Reshaping a minibinder for a Pseudomonas DUF4198 protein

The target, a DUF4198 domain-containing protein from Pseudomonas: MRLPLSLATTISLLSIQAVEAHGIWTEKRYGQLEVIYGHGAEDDPYAAEKIKEVWAYDLKGKTIPVTVQRESDHARLSPLSKPAVLTVTLDNGVWSQTKDGKSVDASKAEVPGAISTSHSFKYSLAILQPHADIPANLRLRMVIRPLRDPTEVGVGHSLPVEVTIDGKPIADLALFDDYRGMPDATPVKTDARGRATVTVRNAGLNVIAAQAKLPNEGENQVSQTSLSTTLTFVGEAHQH

The starting design, a 70-residue minibinder: RRRRDDDDDLDALRDFDNIGSREEGEKFMALLLKRAKGIPPDVVVVMYFADDDGDTYEIDSDEVRRRLRR

The two are predicted to dock like this:
Amino acid sequence: MRLPLSLATTISLLSIQAVEAHGIWTEKRYGQLEVIYGHGAEDDPYAAEKIKEVWAYDLKGKTIPVTVQRESDHARLSPLSKPAVLTVTLDNGVWSQTKDGKSVDASKAEVPGAISTSHSFKYSLAILQPHADIPANLRLRMVIRPLRDPTEVGVGHSLPVEVTIDGKPIADLALFDDYRGMPDATPVKTDARGRATVTVRNAGLNVIAAQAKLPNEGENQVSQTSLSTTLTFVGEAHQH
Amino acid sequence: RRRRDDDDDLDALRDFDNIGSREEGEKFMALLLKRAKGIPPDVVVVMYFADDDGDTYEIDSDEVRRRLRR
Repeated sequence: MRLPLSLATTISLLSIQAVEAHGIWTEKRYGQLEVIYGHGAEDDPYAAEKIKEVWAYDLKGKTIPVTVQRESDHARLSPLSKPAVLTVTLDNGVWSQTKDGKSVDASKAEVPGAISTSHSFKYSLAILQPHADIPANLRLRMVIRPLRDPTEVGVGHSLPVEVTIDGKPIADLALFDDYRGMPDATPVKTDARGRATVTVRNAGLNVIAAQAKLPNEGENQVSQTSLSTTLTFVGEAHQH
Repeated sequence: RRRRDDDDDLDALRDFDNIGSREEGEKFMALLLKRAKGIPPDVVVVMYFADDDGDTYEIDSDEVRRRLRR
């Protein structure tokens, strides 16, 4: 029996992990709200034109006009009034994996040694105020939705979440509950209903992350679609 | 220290609840660009909003700036 290429399946999974190393989320930096493109405590520049949609909502789920300033290597967001919920969609473009495990931006004309390609999309959901009515339609393809108000959960306590792609719960998906602080920690997994219980790790900003790979969805010259998403909130400062 | 100046710059923008069409969004963007003095003229700004019917809009500052130069 020539088996072995069970190892090749393993190699293929390794070959696309670098494309998923980065998530997006939002932070206030230097007095302004920015979209972060990062992994753990490190962030990188990105072409601001990759941001395709930004939506802001008030406490009752009503849309708030929002502006996106496209700087040379990042974007700044300015909702026109105080948001309770904020979403971002980033189209990261097409990336190629080479035999040596590198992930190369395939928007360039030629990628020598490419063995697979992936169209990468990144999503963000931020909960910015307590008691927010989170809209049912967030215009996000992949969502980590909190099943209770995350701003009311103290450090070390449980937050139930549901992960969906195209509105459908996704089972057996890894969730990283401290993506800024410990991006490589052992994740928890979603159950058969796409639900998991994460732990709130920080009194300040929390970033919970998930990634998924989908087989080609009809895009020519692309072997996979890669999705990543985050849930971001400031945890409750708990009493001792 | 100049919190009153920030508030004054935004006073004319209080009417954003009345944005219900592409034309109104473009007028609002033109006002925003004139009043938001911290935005360099070569920076592209995109505004996202929805009308009362739930239709969504994306207004690009480059297109609005071209109209202002007429």

The site is an exposed strand edge on the target and the loops around it. The binder's first strand lies along this edge, with V44, V46 and Y48 making backbone hydrogen bonds to target R70, V68 and V66, respectively. Nearby, binder F16 and F28 meet target L80, and binder T56 rests against target W55.

All structures and binding effects here are predicted by computation, and none is measured in a laboratory. Each candidate is built on, and compared with, the best design up to that point, called the incumbent. Replacements are always in the binder.

Q: What does F16Y + I39H + A50G do to the starting design?

A: Predicted binding is much weaker. Originally, binder loop residue F16 lies against target P65, L80 and S81, loop residue I39 against target Q69, and strand residue A50 against target T63. The candidate has no reliable placement on the target, so its contacts cannot be read. Added polarity and a more flexible strand are plausible costs, but no single replacement can be blamed.

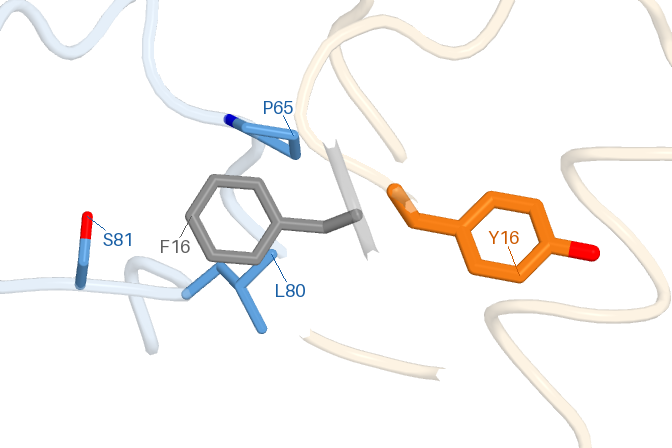
F16Y near target P65, L80 and S81, with the old side chain gray, the new one orange and target residues blue. The close-ups each come from a single predicted structure, whose polar contacts are dashed; the text counts only contacts that most of the models share.

Q: How does F28Y + V46T + T56Y fare?

A: It ranks about the same, and the starting design stays. In the binder's second helix, Y28 keeps the contact with target L80. T46 retains the backbone bond to target V68 but hydrogen-bonds to target R70 where valine rested against it. On the second strand, the larger Y56 reaches target R139 as well as W55. Binder F16 loses target P65 and S81, so gains and losses may cancel.

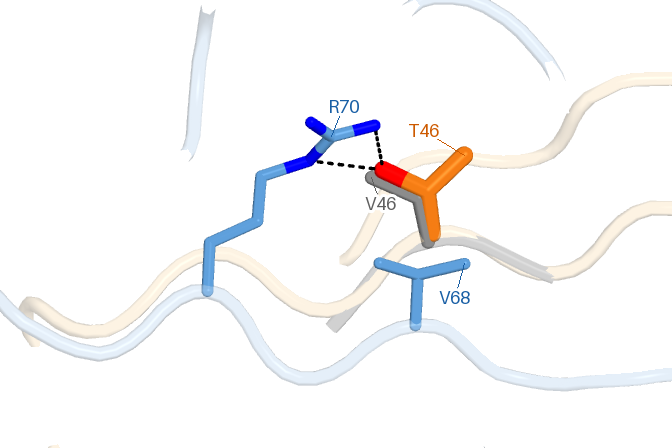
V46T beside target V68 and R70.

Q: What happens with V46I alone?

A: The modelled interaction gets stronger, and this becomes the incumbent. Like valine, I46 bonds to the backbone of target V68 and lies against target R70, although binder F16 loses target P65. Isoleucine keeps the branched shape that suits a strand, and its extra carbon probably fits more snugly against the hydrocarbon portion of the arginine.

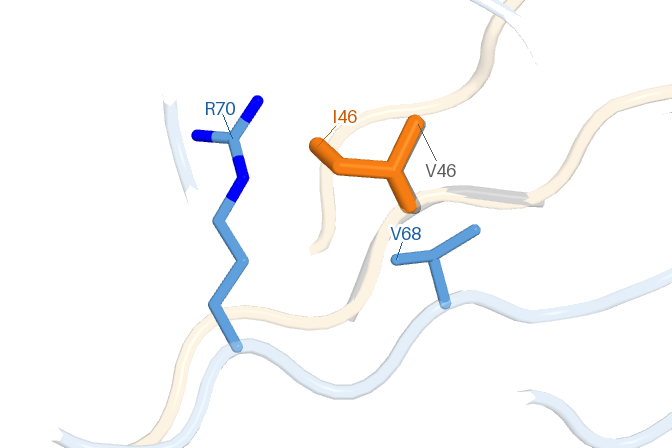
V46I beside target V68 and R70.

Q: What about E58F, on the second strand?

A: This candidate ranks worse. Binder E58 only grazes target K52, and phenylalanine finds no lasting partner. The replacement may give up a loose attraction between opposite charges while leaving an oily ring exposed. Binder F16 regains target P65, which evidently does not compensate.

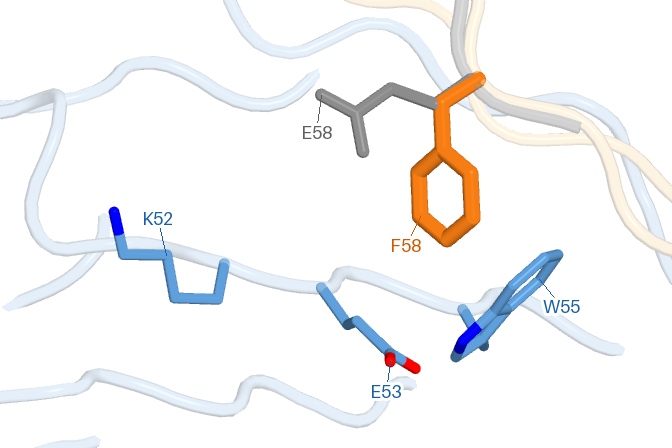
E58F with target K52, E53 and W55.

Q: Where does D9Y + R14Q + M47L lead?

A: Predicted binding is stronger, and these replacements join V46I in the incumbent. In the binder's first helix, D9 has no regular partner, whereas Y9 hydrogen-bonds to target T67 and lies against target Q69. Position 14 stays out of the interface. Strand residue M47 rests on target T67, while L47 only brushes target P65, V66 and T67.

The binder also shifts. Its V45 leaves target Q69, its D6 forms a salt bridge with target R76, and its R4 forms one with target E71 while approaching the like-charged R76. Tyrosine's reach and hydroxyl offer an appealing explanation, but the credit belongs to the set.

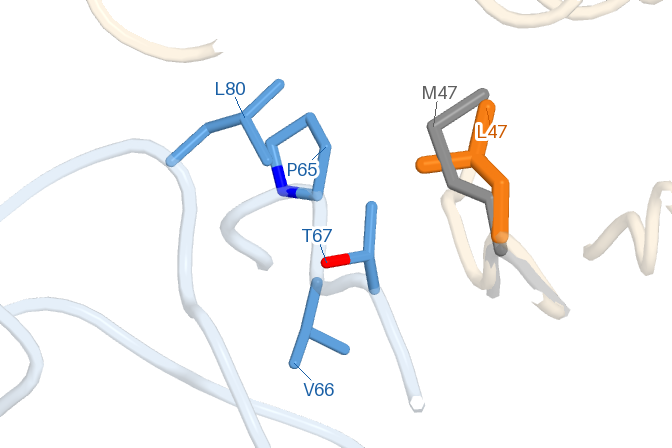
M47L with target P65, V66, T67 and L80.

Q: What follows from L13Q, in the first helix?

A: The modelled interaction gets weaker. Binder L13 lightly touches target T67, S78 and L80, whereas Q13 hydrogen-bonds to the L80 backbone. The salt bridges from binder R4 and D6 disappear. A new hydrogen bond need not pay for making a partly sheltered position polar, which may be the problem here.

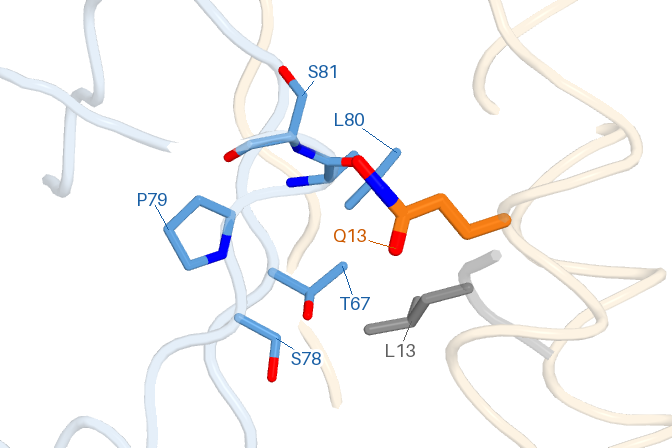
L13Q with target T67, S78, P79, L80 and S81.

Q: How does D6E, in the same helix, compare?

A: It ranks worse. Binder E6 keeps the salt bridge to target R76, but binder R4 moves away from target E71 and R76. The charge is unchanged, so the longer, more flexible side chain may simply suit the spacing less well.

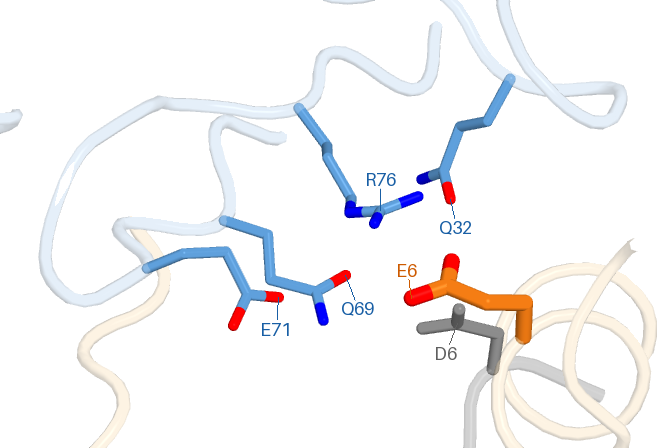
D6E with target Q32, Q69, E71 and R76.

Q: And D6E + D17A + G25A together?

A: Predicted binding is much weaker. Binder E6 again pairs with target R76. Loop position 17, previously out of contact, now skims target P65, L80 and S81, while position 25 in the second helix stays clear. Binder Y9 loses target Q69, and binder R4 loses target E71. The drop exceeds that for D6E alone, suggesting that one or both alanines add a cost, perhaps through the binder's own fold.

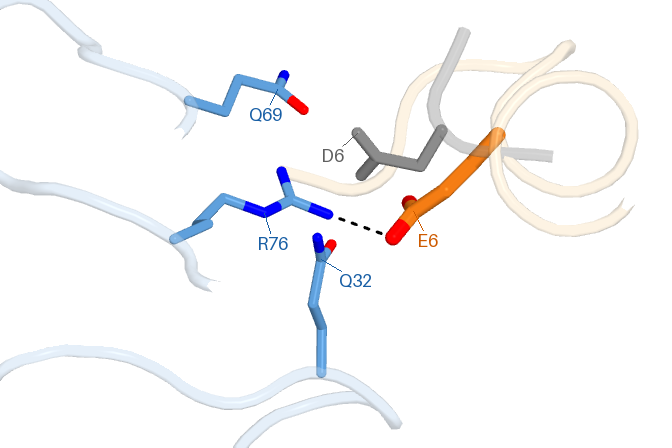
D6E in this candidate, with target Q32, Q69 and R76.

Q: What is the effect of A36S, in a loop?

A: The candidate ranks worse. Neither alanine nor serine holds a contact with the target, yet binder Y9 loses its hydrogen bond to target T67 and binder R4 its bridge to target E71. Any effect is presumably indirect, and the contacts do not reveal its route.

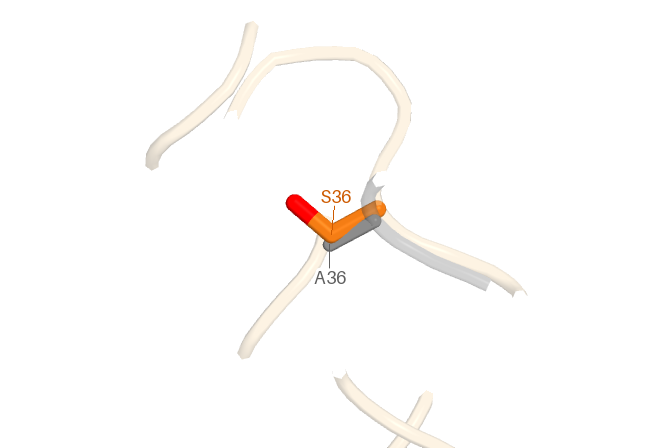
A36S, with no target residue close enough to draw.

Q: What comes of D6L + L13S + Y48L?

A: The modelled interaction gets weaker. Binder L6 cannot form aspartate's salt bridge with target R76 and merely brushes target G31 and Q32. The small S13 keeps only a faint touch on target L80.

On the first strand, Y48 hydrogen-bonds to the backbone of target K52 and spreads across target E53, V54, W55 and V68. L48 retains just V54 and the backbone bond to target V66. Losing the ring and hydroxyl probably matters, though this candidate does not isolate them.

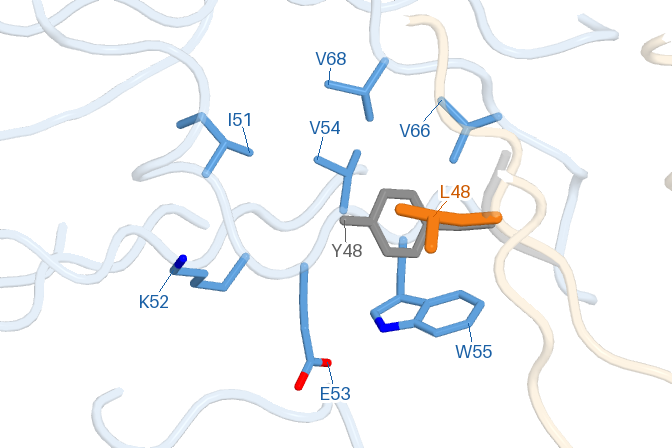
Y48L with target I51, K52, E53, V54, W55, V66 and V68.

Q: How does R2E, near the N-terminus, turn out?

A: Predicted binding is weaker. Position 2 has no lasting target partner with either charge. However, the salt bridges from binder R4 and D6 are lost, and binder Y9 trades target Q69 for S78. Another acid beside the binder's run of aspartates may unsettle this end of the chain.

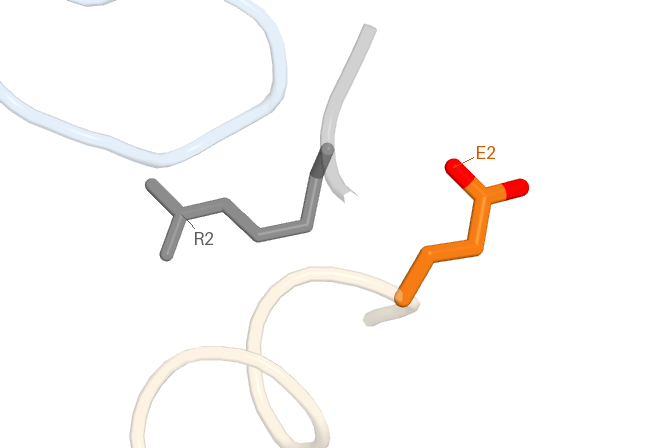
R2E, with the old binder overlaid on the new pose and no target residue near enough to show.

Q: What about the same replacement further along, R4E?

A: It ranks worse. Binder R4 bridges to target E71 despite the nearby positive R76, while E4 engages neither. Binder D6 also loses target R76, and binder Y9 loses target T67 and Q69. Repulsion from target E71 or the binder's own acids could be displacing the first helix.

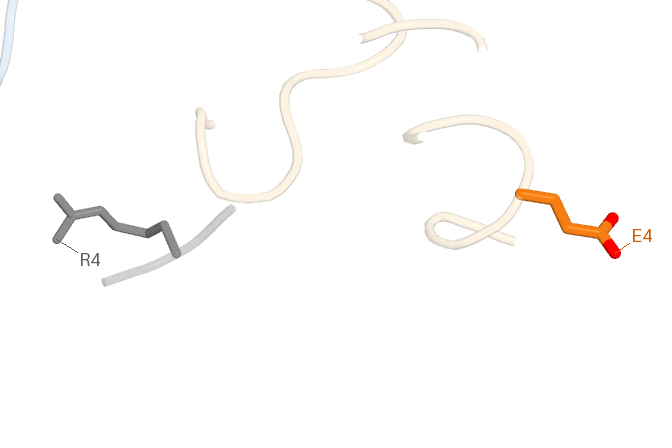
R4E, with the old binder overlaid on the new pose and no target residue in drawing range.

Q: What does L10F do in the first helix?

A: The modelled interaction gets weaker. Binder L10 sits against target Q32, but F10 does not maintain that contact, and the salt bridges from binder R4 and D6 vanish. The rigid, larger ring may not fit where leucine does.

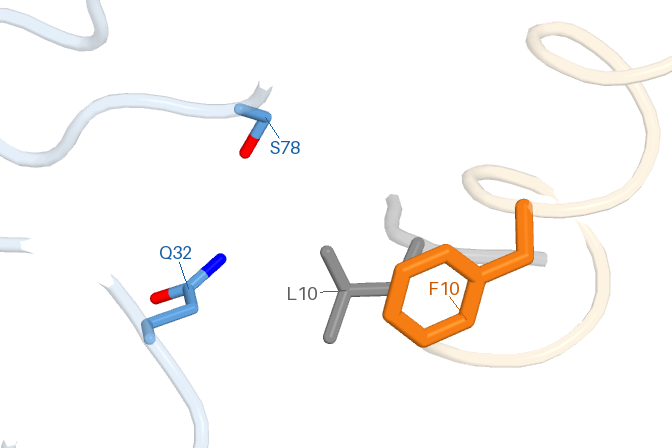
L10F with target Q32 and S78.

Q: How does F49R, on the first strand, compare?

A: Predicted binding is essentially unchanged, and the incumbent stays. Binder F49 lies against target P65, whereas R49 only grazes target W55 and T63. The binder shifts, bringing its L13 to target P65 and its F16 to target T63 and I64. These contacts may offset the loss of the ring and of the R4 and D6 salt bridges.

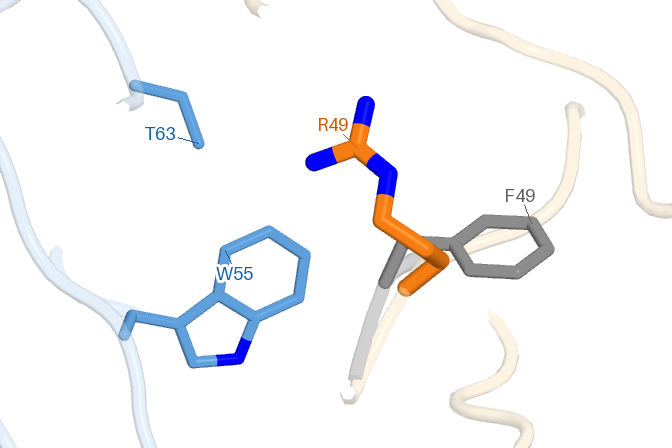
F49R with target W55 and T63, the old binder overlaid on the new pose.

Q: What happens with F28L, in the second helix?

A: This one ranks worse. Binder F28 spans target T67 and L80, while the smaller L28 reaches only L80. Binder L13 and L47 settle against target L80 and T67, respectively, and binder R4 loses target E71. These rearrangements alone do not establish the cause.

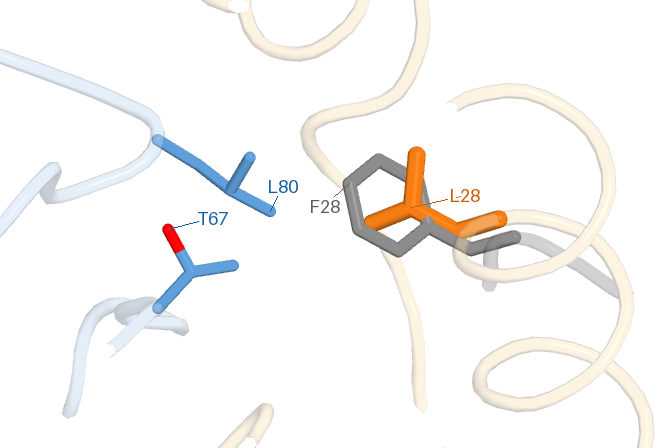
F28L with target T67 and L80.

Q: And F28N at the same position?

A: It ranks about level with the incumbent, which is retained. The small, polar N28 holds neither target T67 nor L80, while binder L13 again moves against L80 and binder R4 again loses target E71. Asparagine gives up more contact than leucine yet fares better, so lost packing cannot simply explain the leucine result.

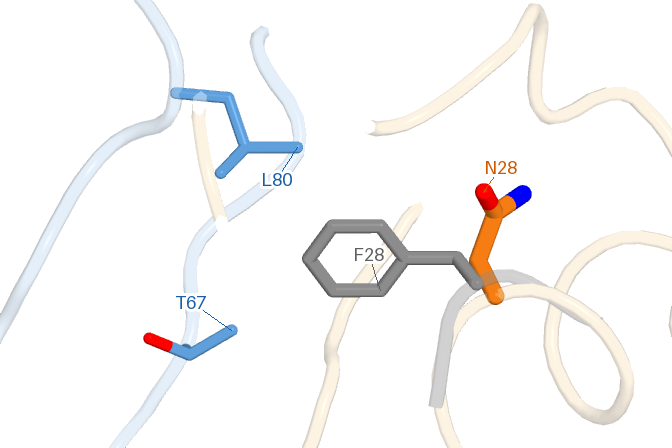
F28N with target T67 and L80.

Q: What is the result of I19Y + F28I + L47V?

A: Predicted binding is much weaker. Binder loop residue Y19 keeps isoleucine's contact with target P65, I28 only brushes target L80, and V47, like leucine, skims target P65, V66 and T67. The salt bridges from binder R4 and D6 are gone. Changing these neighbors together may disturb the binder's core, but the contacts do not account for so large a drop.

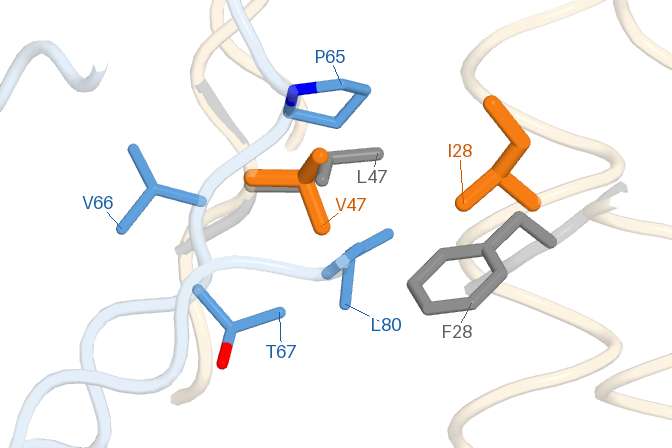
L47V and F28I with target P65, V66, T67 and L80.

The best design overall carries D9Y + R14Q + V46I + M47L. It ranks better than the start, and its interface is predicted with confidence.

Its sequence: RRRRDDDDYLDALQDFDNIGSREEGEKFMALLLKRAKGIPPDVVVILYFADDDGDTYEIDSDEVRRRLRR

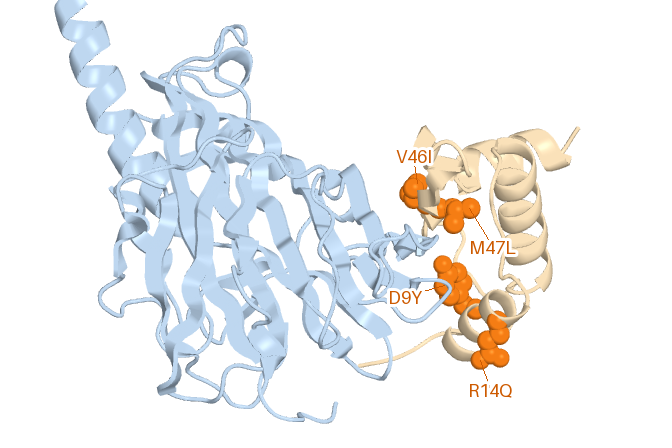
The final complex, with the target pale blue, the binder pale orange and side chains that differ from the start as orange spheres.

For this target, the predictions favor a binder strand paired through positions 44, 46 and 48 with the backbone of target R70, V68 and V66. The clearest side-chain preference is isoleucine over valine at 46, against target R70. Tyrosine at 48 offers a ring for the patch around target V54 and W55 and a hydrogen bond to the K52 backbone, although it is never replaced alone.

In the binder's first helix, the predictions favor a short acid at 6 facing target R76, leucine at 10 against target Q32, and leucine over glutamine at 13. Tyrosine at 9, reaching target T67 and Q69, is supported as part of a set. Binder positions 28 and 49 are more forgiving, accepting asparagine and arginine, respectively, though leucine at 28 ranks worse.

The predictions argue against acids at binder positions 2 and 4, phenylalanine at 10 or 58, and serine at 36. They give less reason to prize the bridge from binder R4 to target E71, which also disappears in candidates that rank level with the incumbent.